Side-chain changes in a minibinder against a GAF domain-containing protein

A tyrosine on a helical face of the target, a GAF domain-containing protein, marks the binding site. It lies among charged and polar residues, with a more hydrophobic stretch running alongside. The 73-residue minibinder covers this face with its N-terminal loop and first two helices. The interfaces are generated by a model, and all effects on binding are predicted from them rather than measured.

Target sequence: MERPSDQLLDVVQEFGGDALRDVWLFDEHTSERVYVRADVAETISEEGLDVERFIDNERYGFVTRRTYESLYYADYGYTVRSLSSFELFRTFLGDEPLGVFVSFDPKEGCYDYNRLNDSIGSLVDELGATAFSISDENPEPV

Starting binder sequence: SLPRPPGVDILIDHIKDMVAEGNDEFLAEFLKDAAEAYPYSEEDVEKIENALKDIKSPAIKKFIKTLKEKLKQ

Computed backbone of the complex, before any changes:
Amino acid sequence: MERPSDQLLDVVQEFGGDALRDVWLFDEHTSERVYVRADVAETISEEGLDVERFIDNERYGFVTRRTYESLYYADYGYTVRSLSSFELFRTFLGDEPLGVFVSFDPKEGCYDYNRLNDSIGSLVDELGATAFSISDENPEPV
Amino acid sequence: SLPRPPGVDILIDHIKDMVAEGNDEFLAEFLKDAAEAYPYSEEDVEKIENALKDIKSPAIKKFIKTLKEKLKQ
């Protein structure tokens, strides 16, 4: 295991196996493509899907997280979206505006997203949330 | 440097969903947080206002007023 994103992929892949579709890290400005299954990548390319638009939907989660926590005196856990062609799991890493989203093929039963969240949380506790910060060609704010 | 807002049509969809859910307190706090988080442009505000003009909501009216006031600064 070299990189935190590789360890995250290992956790998610153990959870979802062949049903795992994609894994993305994102912050307010950018994103990191951690994993995209070949058929999903093909669909994105062939249909001209704007992945940043899908990620923007999850970026509004940084706002709704703040809203929920301030109104209900509660800590955010995770969000699941159940769509006809996939299920999406999204959580945030630490208190920073840093998130991960993962999608899975639908299945007959239910995914145990509590276990997934616990596994990701244990990894984040081990490595620290900032280990998953996204580097790009632009300087990061200090 | 100011972060670009996430897509405005996505914001509009979230607002419509929250209106349909009927949680006026959550909508008001969400809109306050969104206005604080992102520097919406004049074009963005026009899109938001046009898309939401038929929805009677004090929180939306206040949100749009807040965005227009921020544009004057």
């Amino acid at each position: 295991m070299e990189r935190p994103s590789d360890q995250l992929l290992d956790v998610v892949q153990e959870f979802g196996g062949d049903a795992l579709r994609d894994v993305w890290l994102f912050d307010e400005h950018t994103s990191e493509r951690v994993y995209v299954r070949a058929d999903v990548a093909e669909t994105i390319s062939e249909e001209g899907l704007d992945v940043e638009r899908f990620i923007d939907n999850e970026r509004y989660g940084f706002v709704t997280r703040r809203t929920y926590e301030s109104l209900y005196y509660a800590d955010y856990g995770y969000t699941v979206r159940s769509l006809s062609s996939f299920e999406l799991f999204r959580t945030f890493l630490g208190d920073e505006p840093l998130g991960v989203f993962v999608s899975f093929d639908p299945k007959e039963g239910c995914y145990d997203y509590n276990r997934l969240n616990d596994s990701i949380g244990s990894l984040v506790d081990e490595l620290g949330a900032t280990a998953f910060s996204i580097s790009d060609e632009n300087p990061e704010p200090v | 440097s100011l972060p670009r807002p996430p897509g405005v049509d996505i914001l509009i969809d979230h607002i419509k969903d929250m209106v349909a859910e009927g949680n006026d307190e959550f909508l008001a706090e969400f809109l306050k947080d969104a206005a604080e988080a992102y520097p919406y442009s004049e074009e963005d505000v026009e899109k938001i206002e046009n898309a939401l003009k038929d929805i009677k909501s004090p929180a939306i009216k206040k949100f749009i007023k807040t965005l227009k006031e921020k544009l004057k600064q």

Initially, binder P6, I10, L11 and H14 surround that tyrosine, target Y60, while binder helix 2 follows target V63 through L71. Each variant is made from the best design so far and compared with it. All mutations are in the binder.

(1) F30->V reads as a large loss for predicted binding. In helix 2, F30 rests against target V63 and T64; with valine, the model finds no reliable placement for the binder. The short, branched side chain probably cannot fill the space left by the ring.

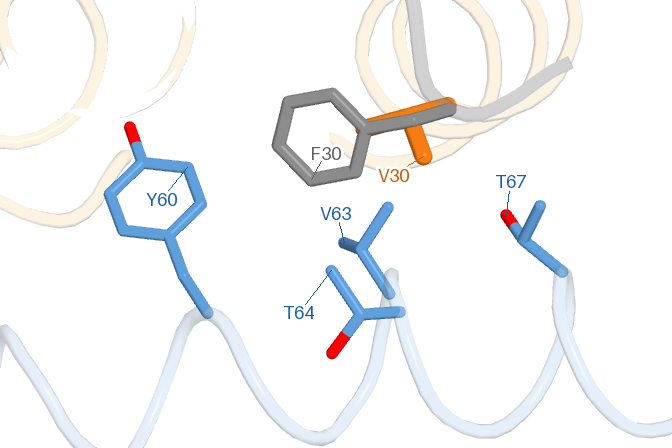
F30->V near target Y60, V63, T64 and T67, with the old side chain gray, the new one orange and target residues blue. In every panel, a dashed line is a polar contact in that particular model; the description keeps to bonds found in a majority of the models.

(2) For F30->Y, the computed effect on binding is positive. The ring still meets target V63 and T64, and other contacts appear: the G7 backbone with target Y60, A34 with target V63, and Y38 with target E28. No hydrogen bond is evident for the added hydroxyl, so the gain may reflect better overall seating. Y30 is carried forward.

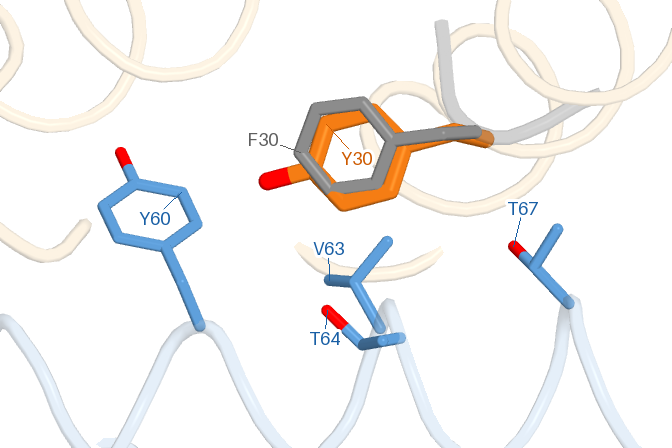
F30->Y with target Y60, V63, T64 and T67.

(3) The variant combining P6->R, L11->I and N23->F is predicted to bind far more weakly, and has no dependable docked structure. Beforehand, loop residue P6 lies against target D56, R59 and Y60, L11 in helix 1 touches target Y60, and loop residue N23 only grazes target Y72. Replacing a rigid proline with a positive charge beside target R59 is a plausible cause, though not an isolated one.

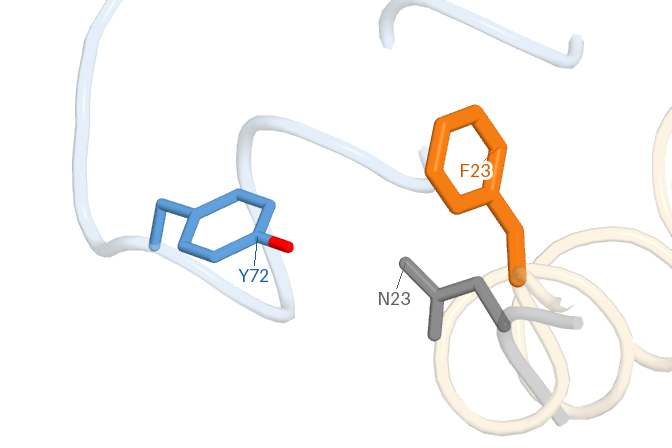
N23->F near target Y72, with the variant overlaid on the earlier pose.

(4) With P3->T, P6->E and Y40->I, the modelled binder is much looser, and its position is uncertain. P3 only brushes target H29, but P6 and loop residue Y40 both hydrogen-bond to target Y60, the former through its backbone. Isoleucine lacks the tyrosine hydroxyl, and removing both prolines may slacken the N-terminal loop.

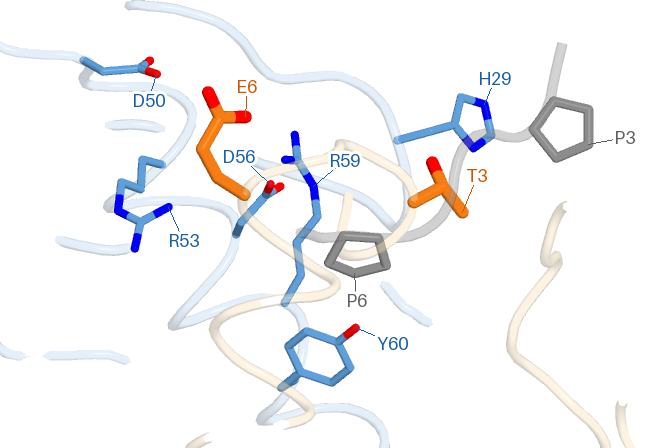
P6->E and P3->T overlaid on the earlier pose, near target H29, D56, R59 and Y60.

(5) If L2->I, L11->H and D33->N are made together, the variant is expected to fall far behind. Position 2 makes no lasting contact with either side chain. In helix 2, N33 trades the aspartate's salt bridge with target R66 for a hydrogen bond. H11 still touches target Y60, but the G7 backbone loses that residue, I10 loses target D56 and A34 loses target V63. A polar ring in place of leucine may unsettle the packing around target Y60.

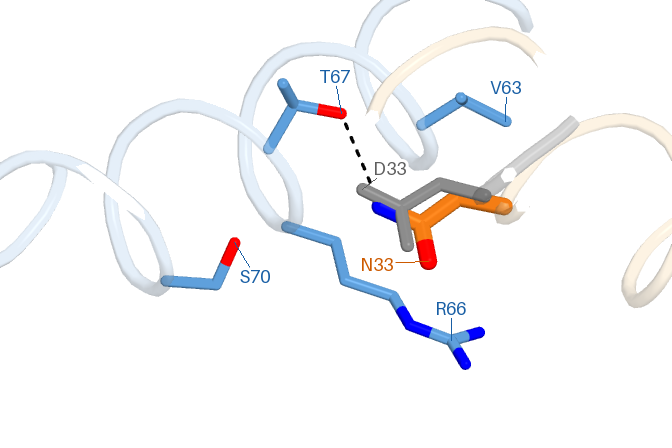
D33->N with target V63, R66, T67 and S70.

(6) For I10->L, E36->A and A37->F, predicted affinity is similar. L10 keeps the helix 1 contacts with target D56, N57 and Y60. At the end of helix 2, A36 gives up a salt bridge with target R66, while F37 spreads over target E28, F62, V63 and R66, a patch that alanine hardly reaches. Gain and loss may cancel. None of these mutations is retained.

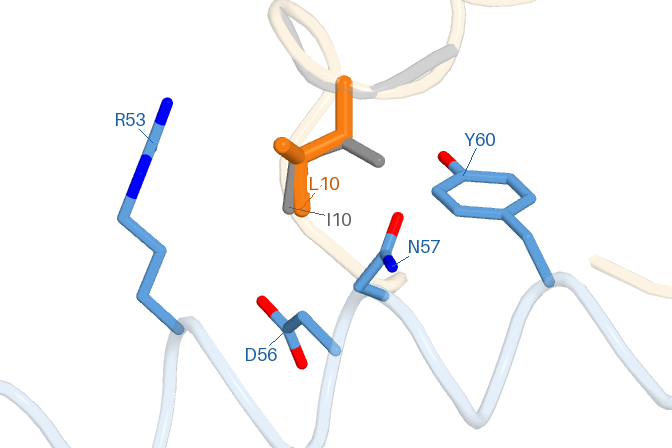
I10->L with target R53, D56, N57 and Y60.

(7) R4->S, I10->T and E36->L together amount to a large predicted loss, with no trustworthy binding geometry. The mutations remove the side chains that form salt bridges from R4 to target D56 and from E36 to target R66. Since the latter bridge is lost without net cost in variant 6, suspicion falls more on the other mutations, notably the small, polar threonine beside target Y60.

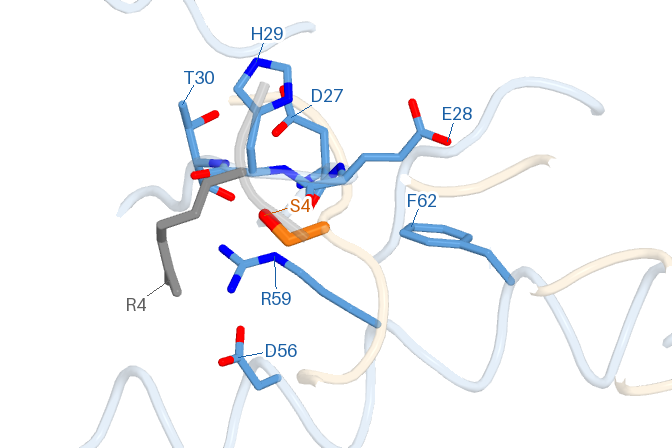
R4->S overlaid on the earlier pose, near target E28, H29, D56 and R59.

(8) For G7->A, D33->N and A37->K, the computed outcome is favorable. A7 preserves the backbone hydrogen bonds to target D56 and Y60, and may stiffen the loop. N33 loses the salt bridge to target R66 but stays against it and hydrogen-bonds to target T67. K37 reaches target F62 and forms a salt bridge with target E28, suiting a spot that offers both a ring and an acid. Credit cannot be divided, but D33->N alone seems unlikely to explain variant 5. All three mutations are carried forward.

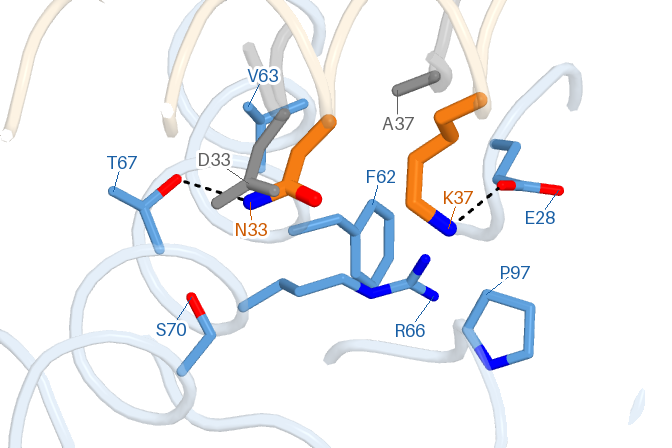
D33->N and A37->K with target E28, F62, V63, R66 and T67.

(9) The variant with E25->G, A34->V and Y38->N has weaker predicted binding. G25, in helix 2, nearly loses contact with target L71, while V34 meets target V63 as alanine does. Y38, in the following loop, covers target Y60 and V63 and hydrogen-bonds to the target R59 backbone; asparagine only skims target Y60. Reduced coverage at both ends of the helix probably accounts for the decline.

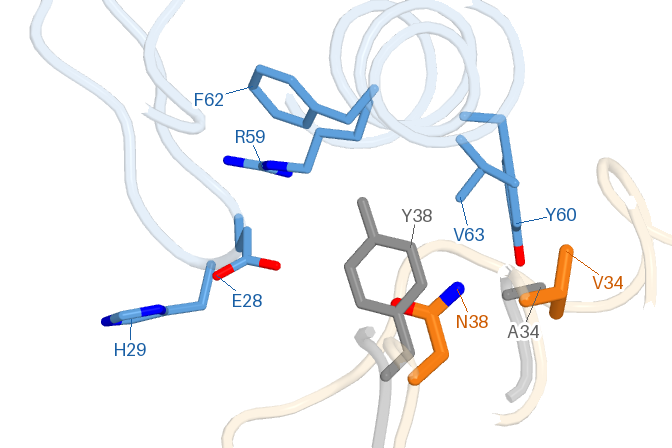
Y38->N and A34->V with target R59, Y60, F62 and V63.

(10) H14->M, Y30->R and K37->M yield a much looser binder in the model. M14 loses the histidine's hydrogen bond to target N57 and most of its contact with target Y60. R30 hydrogen-bonds to target T64 but leaves target V63. M37 touches target F62, V63 and R66 but cannot form the salt bridge with target E28. The new contacts apparently fail to replace the original rings and charge pair.

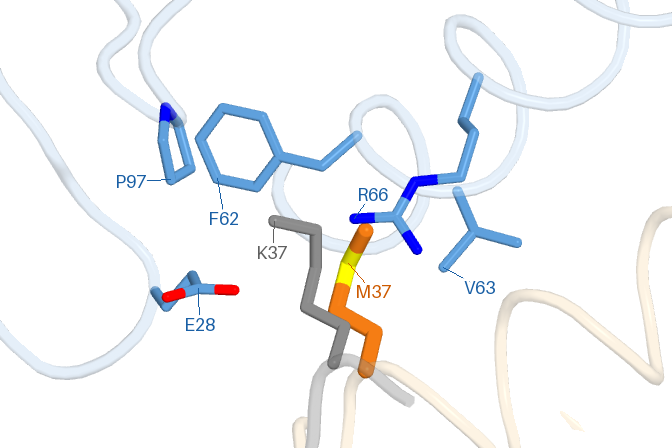
K37->M with target E28, F62, V63 and R66.

(11) A variant carrying P6->R, Y30->T and N33->L should, by prediction, trail far behind, and the model cannot settle on a complex. It gives up the proline beside target Y60, the ring over target V63 and T64, and the amide that bonds to target T67. Threonine resembles the valine of variant 1 in shape, so position 30 alone might suffice to explain the result.

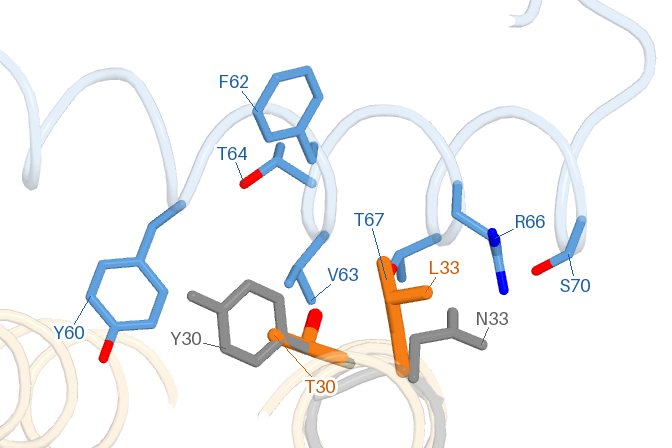
N33->L and Y30->T overlaid on the earlier pose, near target V63, T64, R66 and T67.

(12) With E25->D, F26->L and Y30->F, predicted affinity is lower. The shorter D25 scarcely reaches target L71, and L26 keeps target Y68 and L71 but loses target T67. F30 retains its neighbors, although the A34 contact with target V63 disappears, as does a salt bridge from R4 to target E52. The reversal at position 30 agrees with variant 2, and shortening the other helix 2 side chains may add to the cost.

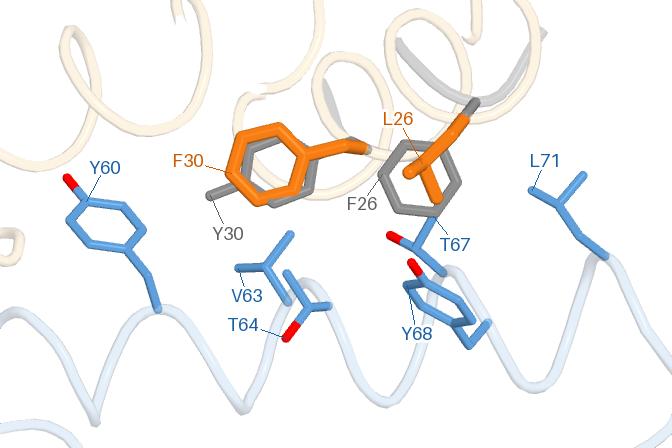
F26->L and Y30->F with target V63, T64, T67, Y68 and L71.

(13) S1->G appears to be a non-event for predicted binding. Neither residue holds a steady contact with the target, as is common at a free chain end. Serine stays.

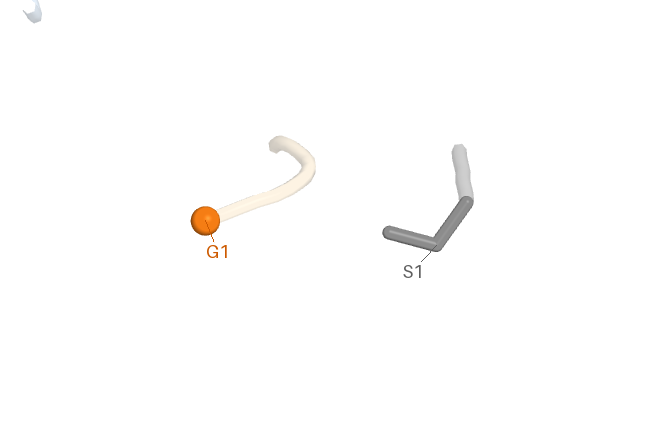
S1->G, with the old binder overlaid on the new pose and no target residue close enough to draw.

(14) For R4->I, F26->N and E29->R, the computed effect is strongly negative, and the binder has no well-defined placement. R4 normally pairs with target E52 and D56, F26 rests on target T67, Y68 and L71, and E29 lies along target T67 and L71 while hydrogen-bonding to target S70. A small amide and a bulky cation probably suit this partly hydrophobic end of the site poorly, although the lost charge pairs may also matter.

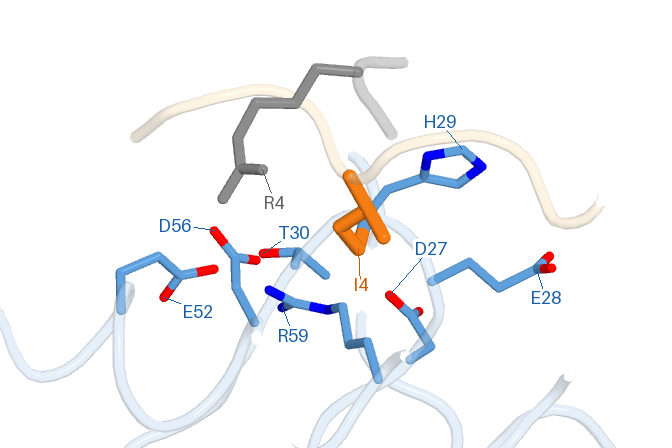
R4->I near target E28, H29, E52, D56 and R59.

(15) The variant with E29->V, P39->A and K47->E has stronger predicted binding. V29 forgoes the hydrogen bond to target S70 but keeps target T67 and L71, presenting a nonpolar surface to the leucine. Y30 gains target T67, and P3 gains target E28. R4 loses its salt bridges but also escapes the like charge of target R59. Positions 39 (loop) and 47 (helix 3) make no lasting target contact, so valine is the likeliest contributor, though indirect effects remain possible. All three mutations are carried forward.

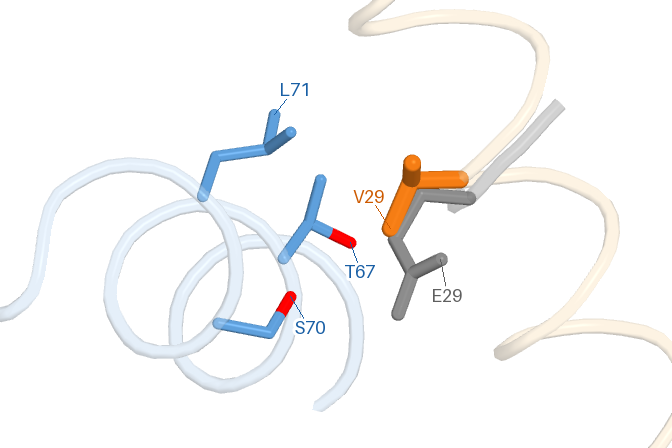
E29->V with target T67, S70 and L71.

(16) P3->N, P6->W and L11->I produce a far looser predicted binder. N3 hydrogen-bonds to target H29, and I11 still touches target Y60. W6 extends to target E28 and F62 but lacks the proline's backbone hydrogen bond to target Y60. Meanwhile, H14 and Y38 no longer pack against target Y60, and K37 leaves target F62. The bulky indole seems to gain its contacts at the expense of its neighbors.

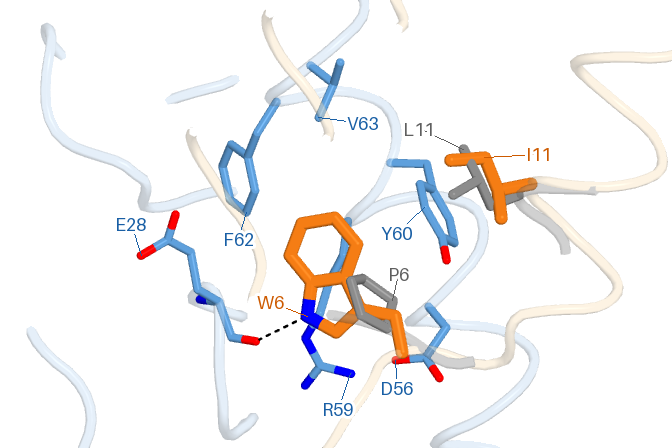
P6->W and L11->I with target E28, D56, R59, Y60 and F62.

(17) If N33->F is made alone, it is expected to come out about level. The ring lies across target R66, T67 and S70, and the hydrogen bond to target T67 is lost. Broader packing may offset the missing polar contact. N33 is retained.

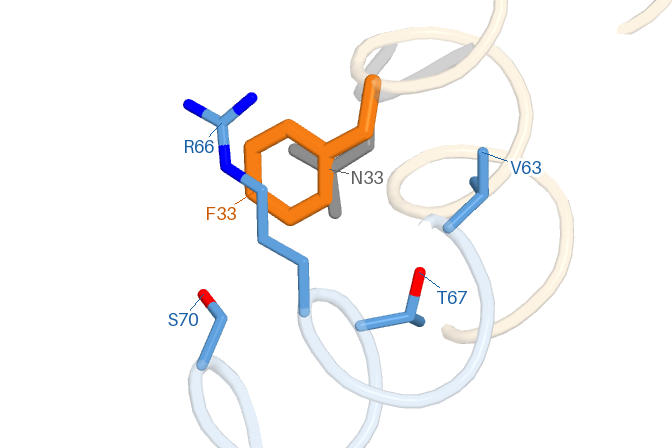
N33->F with target V63, R66, T67 and S70.

(18) For V29->A, predicted affinity is about unchanged. Alanine still touches target L71, although positions 29 and 30 both lose target T67. Any benefit at position 29 in variant 15 may therefore come more from removing glutamate than from the bulk of valine. V29 stays.

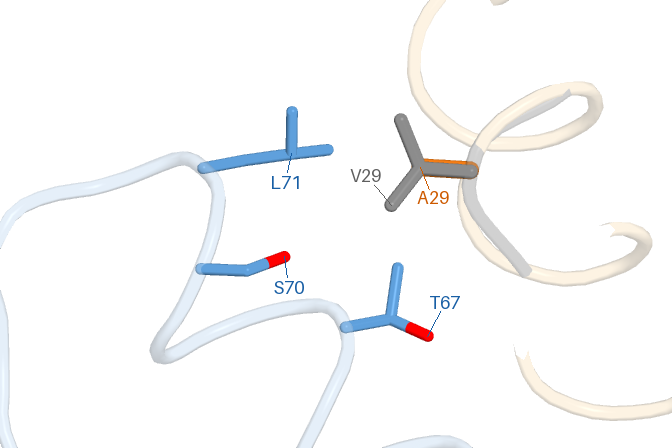
V29->A with target T67, S70 and L71.

(19) I10->A, V29->T and Y30->H register as a large predicted loss, leaving no credible arrangement of the complex. Alanine removes most of the side chain spanning target R53, D56, N57 and Y60, while threonine and histidine add polarity along target V63 through L71. Because position 29 tolerates alanine, the other mutations are the more likely causes.

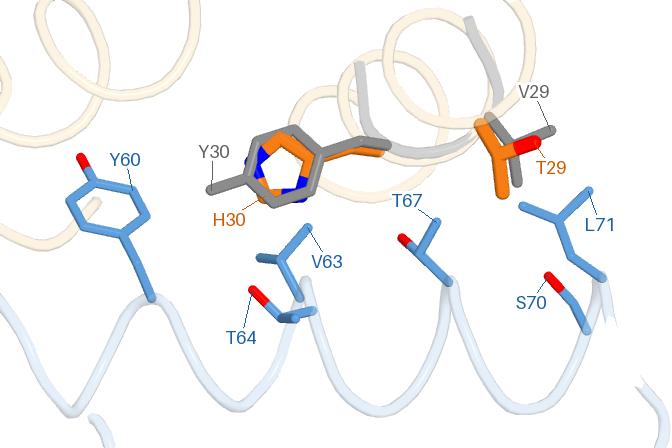
Y30->H and V29->T overlaid on the earlier pose, near target V63, T64, T67 and L71.

The best design overall is variant 15, which carries G7->A, E29->V, F30->Y, D33->N, A37->K, P39->A and K47->E. Its interface is modelled with confidence, and its predicted binding is far stronger than that of the starting design.

Final binder sequence: SLPRPPAVDILIDHIKDMVAEGNDEFLAVYLKNAAEKYAYSEEDVEEIENALKDIKSPAIKKFIKTLKEKLKQ

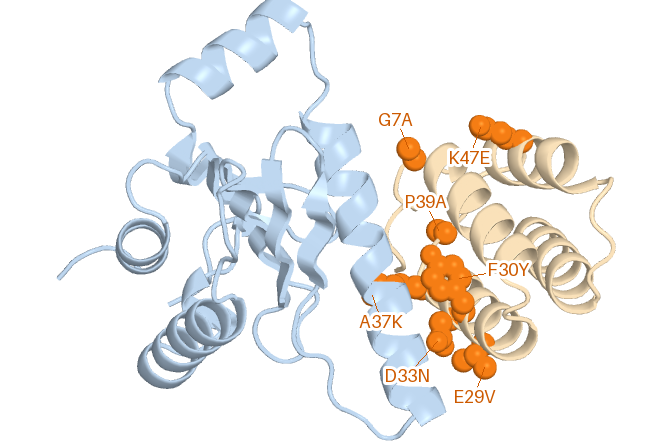
The final complex, with the target pale blue, the binder pale orange and side chains that differ from the start as orange spheres.

The predictions favor a binder that encloses target Y60. That means proline at binder position 6, backbone hydrogen bonds from positions 6 and 7, a sizeable aliphatic residue at 10, and retention of L11, H14 and Y38. Most of this evidence comes from combined mutations, so individual contributions are uncertain.

Along helix 2, the clearest preference is for a large aromatic ring at position 30 over target V63 and T64, with tyrosine ahead of phenylalanine. The favored designs also have phenylalanine at 26 and a small nonpolar residue at 29 against target L71, and lysine at 37 pairing with target E28. Position 33 accepts asparagine or phenylalanine beside target R66 and T67.

The predictions argue against replacing P6, placing small or strongly polar residues at 10 or 30, and shortening the side chains at 25, 26 and 38. They also caution against added bulk that displaces the residues around target Y60.